# Design review: a minibinder against translation initiation factor IF-6

Target, IF-6 from Nitrosopumilaceae: MNNKGFLLPSTAYQDEFDYLKNETDLEVGVLDTKYNALGNIICVNDKGAIVSPAISKENCKTISDVMGVEVFQKKIAGSHLCGVALRANNTGAAIHPEAEEKEIAEIADVLGVNIEKCSINGGYHTFHQVF

Starting binder, 81 residues: GRAERIARARELSAKLDGVPYSEFDNFLNQGHFLFAHVEAPSDRDLEILYDGAQAEGYRFSSIDEVLDELIAEAERLLAAQ

The predicted pose of the binder on its target:
């Protein structure tokens, strides 16, 4: 979710879709995929998005259209689990300590925020994402 | 061993198509994505999965325990079909 849109997997229940559509001004998009945990493969804020290379080009276009940002496909810290390795909002980000400086700089440019490495035991802050 | 766990996890995760998203443990669903949709998960993918579990407060002692839990969840979900 960002200031423009929200994404649901194709396995979402219809009443979840209807609730978001009816109760928010956000654009709601459904990815044509069996990915149940989108927050694990997509990292997005109001400036940009990073998605797993496993995501199809068609779904990347949907993400870009719904969220209103440019989408970059890449691994983070060598992993397809982009949302596990990287957590970000509009003011900052935390990244897995195995990430290299070069990729950290690239990600910071995409998301428009400073990035800090953090320990696995307590470095990640999880925003409660509505839906 | 590890290879047998990975092969089993891939076999089972491929069968979870159509299971509603809300039926999964929120974290374990990450592992099912990996095995269902990434052709050859690397050692780094497994390490990130394990590290993610620790960050979420799970008490797994090894990557193999995470794999065992993924297998057990998948077996339980498939048996409920």
């Amino acid at each position: 979710m960002n200031n423009k849109g929200f994404l649901l997997p194709s396995t979402a229940y219809q009443d979840e879709f209807d609730y978001l559509k009816n109760e928010t001004d956000l654009e709601v998009g459904v990815l044509d995929t069996k990915y149940n945990a989108l927050g694990n493969i997509i990292c997005v804020n109001d400036k940009g998005a990073i998605v797993s290379p496993a995501i199809s080009k068609e779904n990347c276009k949907t993400i870009s259209d719904v969220m209103g940002v440019e989408v970059f496909q890449k691994k983070i810290a060598g992993s397809h689990l982009c949302g596990v390795a990287l957590r970000a909002n509009n003011t900052g980000a935390a990244i897995h300590p195995e990430a290299e400086e070069k990729e950290i700089a690239e990600i910071a440019d995409v998301l428009g925020v400073n990035i800090e490495k953090c320990s696995i035991n307590g470095g990640y802050h999880t925003f409660h994402q509505v839906f | 061993g590890r290879a047998e766990r990975i092969a089993r996890a891939r076999e089972l995760s491929a069968k979870l198509d159509g299971v509603p998203y809300s039926e999964f443990d929120n974290f374990l669903n990450q592992g099912h994505f990996l095995f269902a949709h990434v052709e050859a998960p690397s050692d780094r993918d497994l390490e990130i999965l394990y590290d993610g579990a620790q960050a979420e407060g799970y008490r797994f002692s090894s990557i193999d325990e995470v794999l065992d839990e993924l297998i057990a969840e998948a077996e339980r979900l498939l048996a409920a079909q």

The binder's helix 2 lies against target Tyr35, Asn40, Ile41 and Leu81. Helix 3 meets the target loop from Ala77 to Leu81, along with Val84, His96 and Tyr124. The binder loop before helix 2 reaches target Tyr13, Lys34 and Asn36.

All structures and binding effects here are computed, not measured.

## Round 1: D45S and Q54N

D45S and Q54N, both in helix 3, are predicted to be damaging. Binder Asp45 hydrogen-bonds to target Ser79 and the His80 backbone, while binder Gln54 has no stable contact. The shorter, neutral serine may be unable to keep those bonds, but the variant cannot be placed reliably.

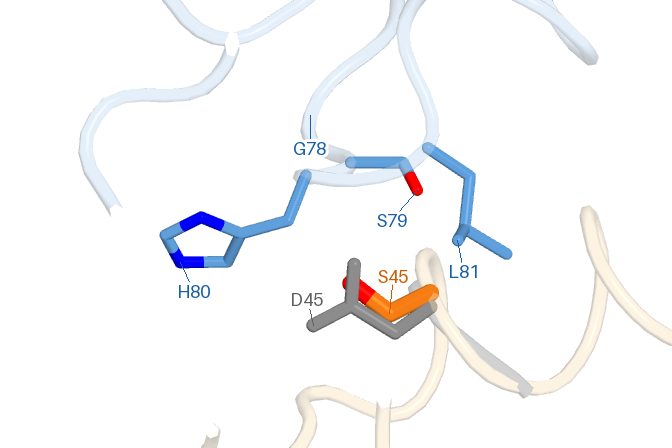
D45S overlaid on the earlier pose near target Ser79 and His80, with the old side chain gray, the new one orange and target residues blue. Dashes in these pictures mark polar contacts in a single prediction; the discussion ignores those that don't recur across predictions.

## Round 2: D45Q and A55L

With D45Q and A55L, predicted affinity falls, and the starting design remains the running best. Glutamine is longer than binder Asp45 and lacks its charge, while leucine adds bulk where binder Ala55 meets target Tyr124. Either could disturb helix 3, and there is no dependable pose to distinguish them.

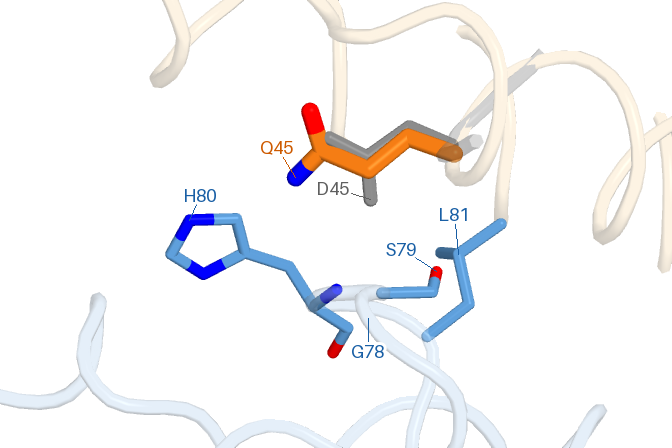
D45Q overlaid on the earlier pose beside target Ser79, His80 and Leu81.

## Round 3: N29G and V38P

N29G in helix 2 and V38P in the following loop are predicted to be tolerated, with no clear gain, and are not kept. Binder Asn29 rests against target Asn36 and Ala37, whereas glycine only grazes Ala37. Proline gives up binder Val38's contact with target His80. New contacts from binder Phe33 and His37 to target Ala54 may compensate.

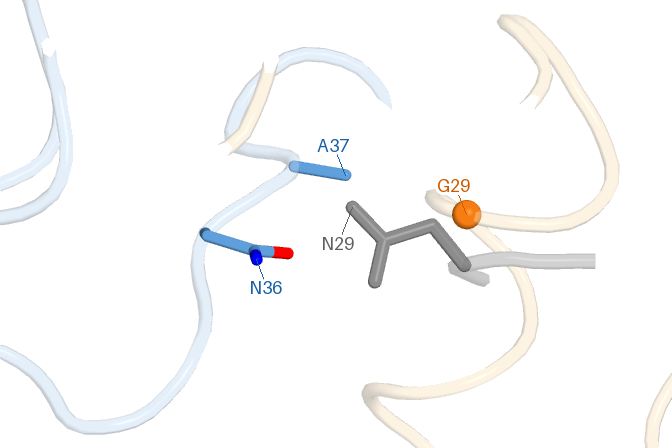
N29G beside target Asn36 and Ala37.

## Round 4: E23V and D51N

Predicted binding is stronger with E23V and D51N, and this variant becomes the running best. In the binder loop, Glu23 only brushes target Tyr13; valine sits against target Ala12 and bonds through its backbone to target Glu16. The pose shifts, bringing binder Ser22 and Phe24 onto that glutamate while helix 2 loses some contacts.

Removing a negative charge plausibly lets the loop approach target Glu16. Binder residue 51 hydrogen-bonds to target His96 both before and after, but its contribution cannot be separated.

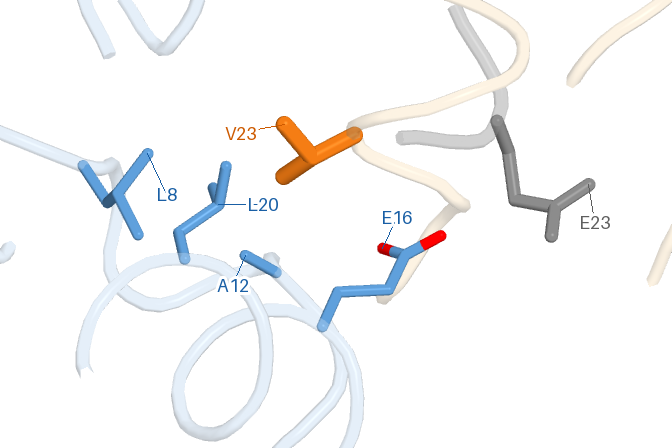
E23V near target Ala12 and Glu16, with the old binder overlaid on the new pose.

## Round 5: S22N, D45H and L49M

Combining S22N, D45H and L49M makes predicted affinity fall sharply. In the running best, binder Ser22 bonds to target Glu16, binder Asp45 bonds to target Ser79, and binder Leu49 touches target Leu81. A histidine ring may fit poorly where the small carboxylate sits, though the variant has no trustworthy pose to show it.

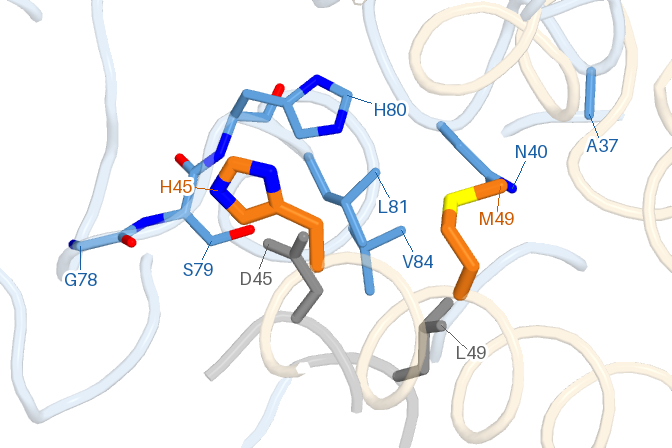
D45H and L49M overlaid on the earlier pose near target Ser79, Leu81 and Val84.

## Round 6: L28W and D45Y

L28W with D45Y is predicted to be severely damaging. Both introduce large aromatic rings, one where binder Leu28 meets target Leu20 and one where binder Asp45 bonds to target Ser79. The binding mode becomes uncertain, so crowding and a lost hydrogen bond are only inferences.

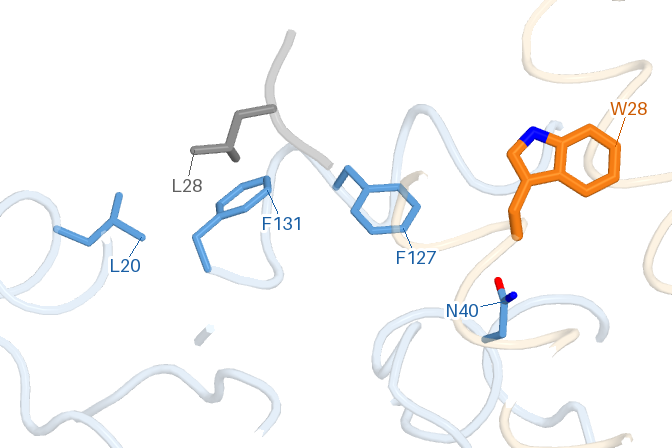
L28W overlaid on the earlier pose near target Leu20, Phe127 and Phe131.

## Round 7: D17A, V23T and E56R

D17A, V23T and E56R leave predicted binding about the same and are not carried forward. Alanine loses only binder Asp17's faint contact with target Lys34. Threonine, branched like valine, keeps the backbone bond to target Glu16 and adds a side-chain bond. In the shifted pose, binder Arg56 bonds to the backbone of target Gly83 and Val84, but repulsion from nearby target Arg87 may cancel the benefit.

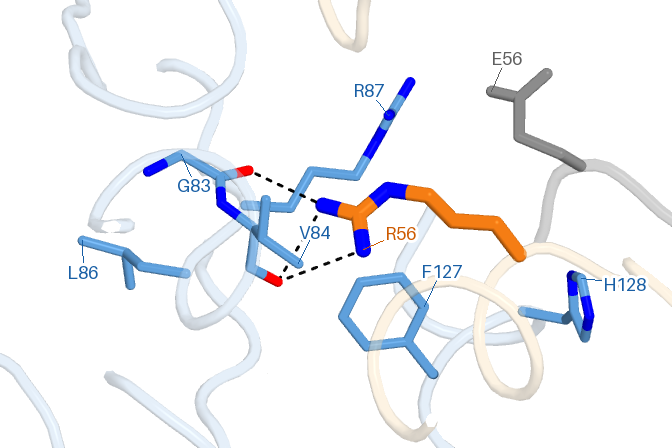
E56R near target Gly83, Val84 and Arg87, with the old binder overlaid on the new pose.

## Round 8: N29S, A40E and Q54R

Predicted affinity rises greatly with N29S, A40E and Q54R, and all three join the running best. Binder Asn29 has no stable contact beforehand, whereas the smaller serine settles against target Asn36 and Ala37. The pose shifts, and the backbones of binder Gly18, Pro20 and Tyr21 gain hydrogen bonds to target Lys34, Tyr13 and Asn36, respectively. Binder Arg44 loses its salt bridge to target Glu98.

Serine may let helix 2 and the loop seat more closely. Binder positions 40 and 54 make no lasting contact before or after, but could contribute indirectly.

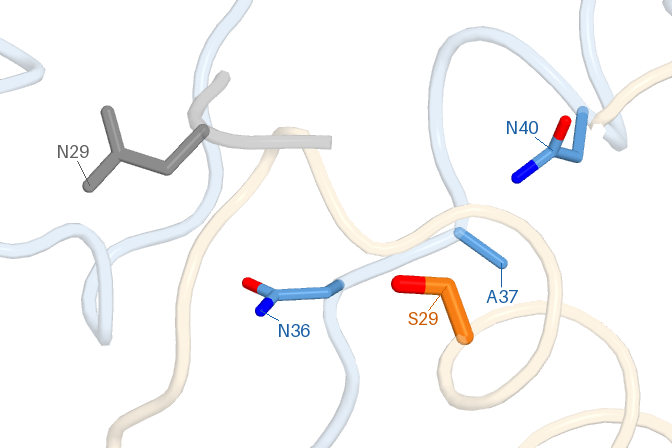
N29S near target Asn36, Ala37 and Asn40, with the old binder overlaid on the new pose.

## Round 9: S22F, E47R and A55R

Predicted binding is much weaker with S22F, E47R and A55R. Phenylalanine lacks the hydroxyl with which binder Ser22 bonds to target Glu16, and finds no other partner. In helix 3, reversing Glu47's charge removes its bond to target Tyr124, and both new arginines only skim the target. The lost polar contacts probably contribute.

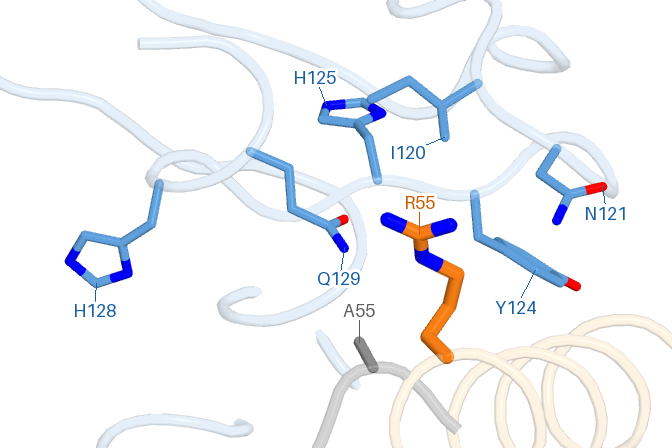
A55R near target Ile120, Tyr124 and His125.

## Round 10: P20I, H37W and E56W

P20I, H37W and E56W bring a steep fall in predicted affinity. Binder Pro20 contacts target Tyr13, whereas isoleucine lies against target Asn36, and neighbouring backbone bonds to target Lys34 and Asn36 disappear. Proline's rigidity may help shape this loop. Binder Trp37 retains the contact with target Tyr35 and binder Trp56 gains a bond to target Tyr124, evidently without making up the loss.

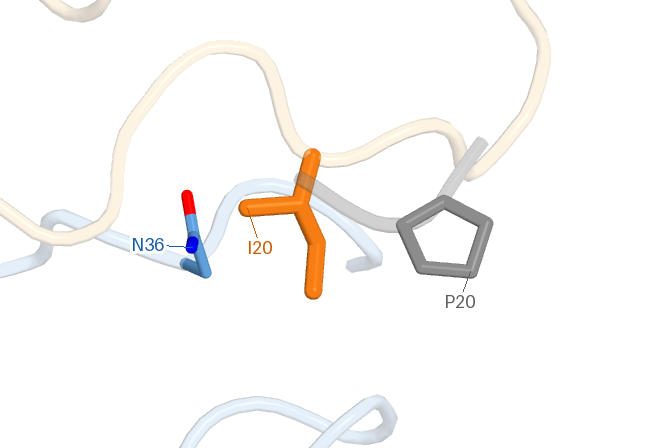
P20I beside target Asn36, with the old binder overlaid on the new pose.

## Round 11: L16V, L34Q and I48Y

Together, L16V, L34Q and I48Y are predicted to be highly damaging. Binder Ile48 nestles among target Leu81, Val84, His96 and Tyr124, where tyrosine may be too large. Glutamine makes binder position 34 polar beside the hydrophobic target Leu81. Binder Leu16, in helix 1, hardly reaches the target. No reliable pose emerges to test these explanations.

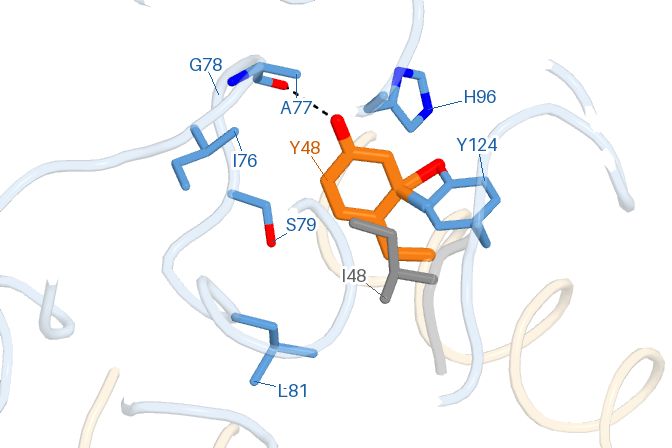
I48Y among target Leu81, His96 and Tyr124.

## Round 12: V23S, F24A and S29L

With V23S, F24A and S29L, predicted binding weakens greatly. Binder Val23 touches target Pro9, Ala12, Glu16 and Asn36, and binder Phe24 covers target Glu16, Tyr19 and Leu20. Their smaller replacements hold none of these contacts, suggesting that the loop needs its hydrophobic bulk. Binder Leu29 still reaches target Ala37, in a shifted pose.

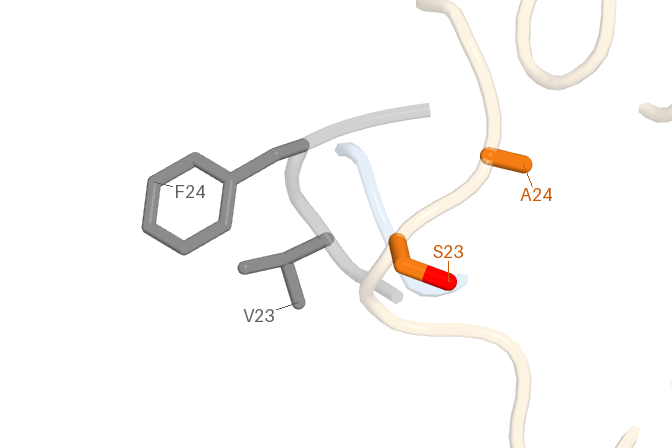
V23S and F24A, with the old binder overlaid on the new pose and no target residue close enough to draw.

## Round 13: V23A and N51D

Predicted affinity falls markedly with V23A and N51D. Alanine loses binder Val23's contacts, and neighbouring Ser22 and Phe24 lose interactions with target Glu16. Binder Asp51 stays against target Tyr124 and gains a bond to target His96. This points toward the loop as the cause, although neither mutation is tested alone.

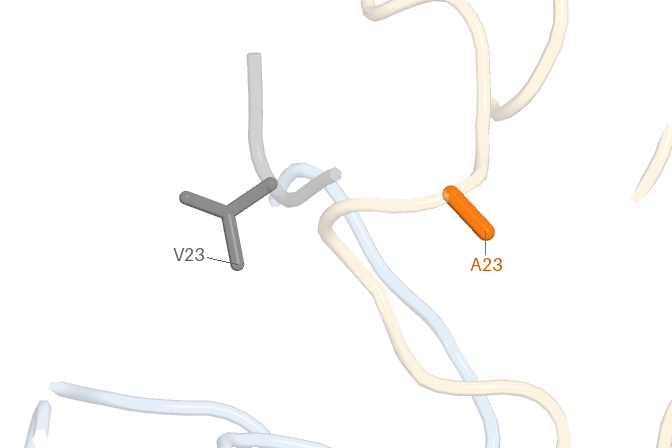
V23A, with the old binder overlaid on the new pose and no target residue close enough to draw.

## Round 14: Q30L, V38S and A55I

Q30L, V38S and A55I are predicted to be very damaging. Leucine cannot reproduce binder Gln30's side-chain hydrogen bond to target Asn40, and serine offers target His80 less nonpolar surface than binder Val38 does. Isoleucine adds bulk near target Tyr124 and His125. The variant's placement is uncertain, leaving the cause open.

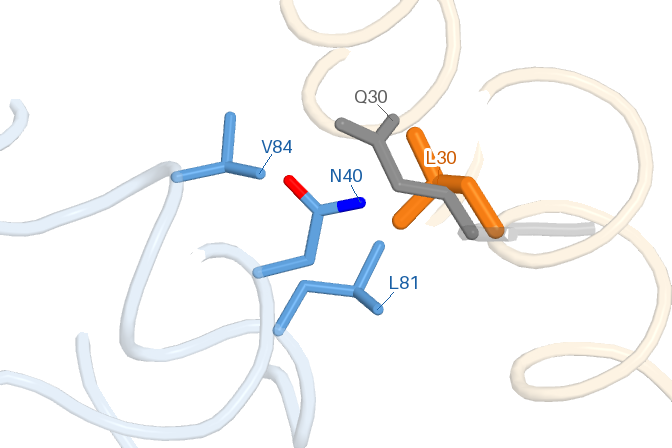
Q30L near target Asn40, Leu81 and Val84.

## Round 15: D17S, E47L and E56R

D17S, E47L and E56R give far weaker predicted binding. Binder position 47 trades its bond to target Tyr124 for contacts with target His96, Thr126, Phe127 and Val130. Binder Ser17 only grazes target Lys34, and binder Arg56 finds no steady partner. The pose shifts and the loop loses bonds to target Lys34, Tyr13 and Glu16, which may outweigh the new packing.

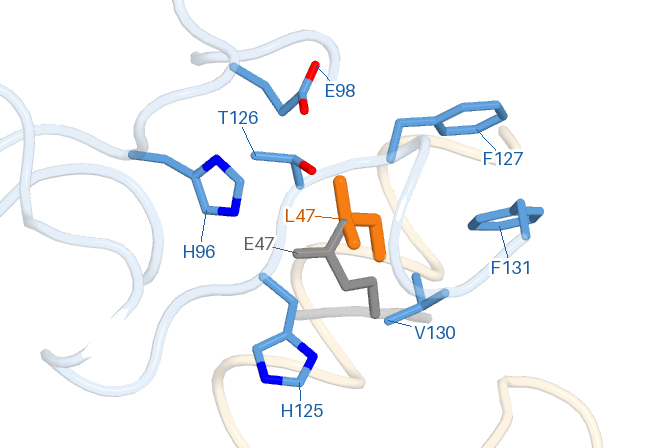
E47L near target His96, Thr126, Phe127 and Val130.

## Round 16: R44T and N51W

R44T with N51W causes a large fall in predicted affinity. Binder Arg44 bonds to the backbone of target Ala77 and stretches along Gly78, Ser79, His96 and Glu98, a span threonine is probably too short to cover. Tryptophan may crowd target Tyr124, which binder Asn51 touches. Without a credible pose, both explanations remain tentative.

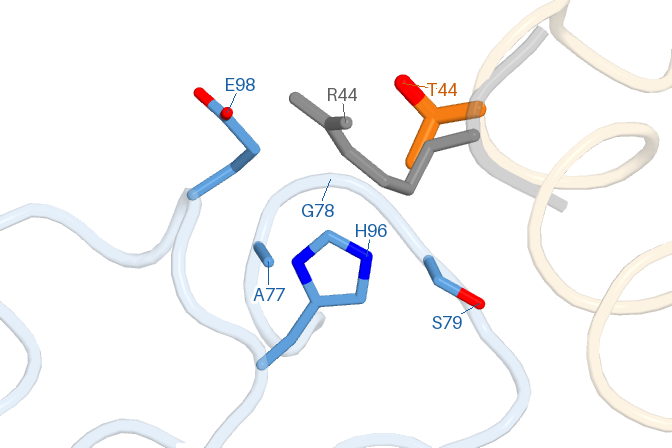
R44T overlaid on the earlier pose near target Ala77, His96 and Glu98.

## The design with E23V, N29S, A40E, D51N and Q54R

The overall best is the round 8 design, which also carries the round 4 mutations. Its predicted binding is far stronger than the starting design's, and its interface is modelled with confidence.

Final sequence: GRAERIARARELSAKLDGVPYSVFDNFLSQGHFLFAHVEEPSDRDLEILYNGARAEGYRFSSIDEVLDELIAEAERLLAAQ

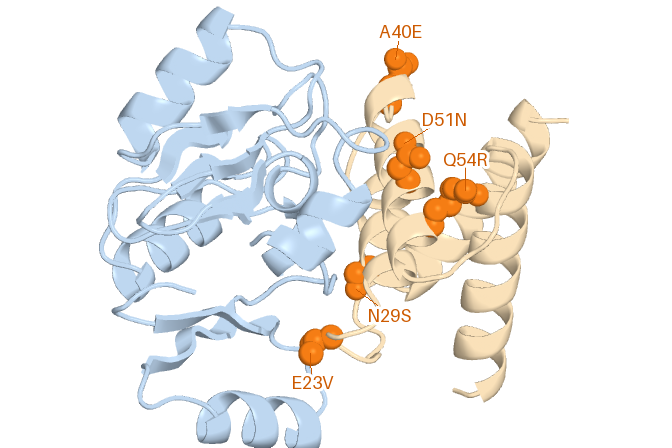
The whole final complex, with the target pale blue, the binder pale orange and side chains that differ from the start as orange spheres.

## What the predictions favor

Every variant combines mutations, so preferences at single positions are inferred.

In the binder loop, the predictions favor Pro20 against target Tyr13, a Ser22 hydroxyl for target Glu16, and a large hydrophobic Phe24 over target Tyr19 and Leu20. Binder position 23 suits a neutral, branched side chain: valine is retained and threonine appears tolerated, while variants with glutamate, serine or alanine fare worse.

Along helix 2, they favor a small Ser29 against target Asn36 and Ala37, and a Gln30 amide for target Asn40. Binder Phe33 supplies nonpolar contact with target Tyr35 and Ile41, as binder Leu34 does with target Leu81.

In helix 3, they favor a long Arg44 and a short, acidic Asp45 to hydrogen-bond with the target loop from Ala77 to His80. Every variant replacing binder Asp45 has weaker predicted binding and no reliable pose. Binder Ile48 provides a medium-sized hydrophobic group for target Leu81 and Val84, while the binder's polar Glu47 and Asn51 meet target Tyr124.

The predictions argue against large rings at binder positions 22, 45, 48 and 51, against trimming the loop's hydrophobic side chains, and against gaining contacts elsewhere at the expense of that loop's hydrogen bonds.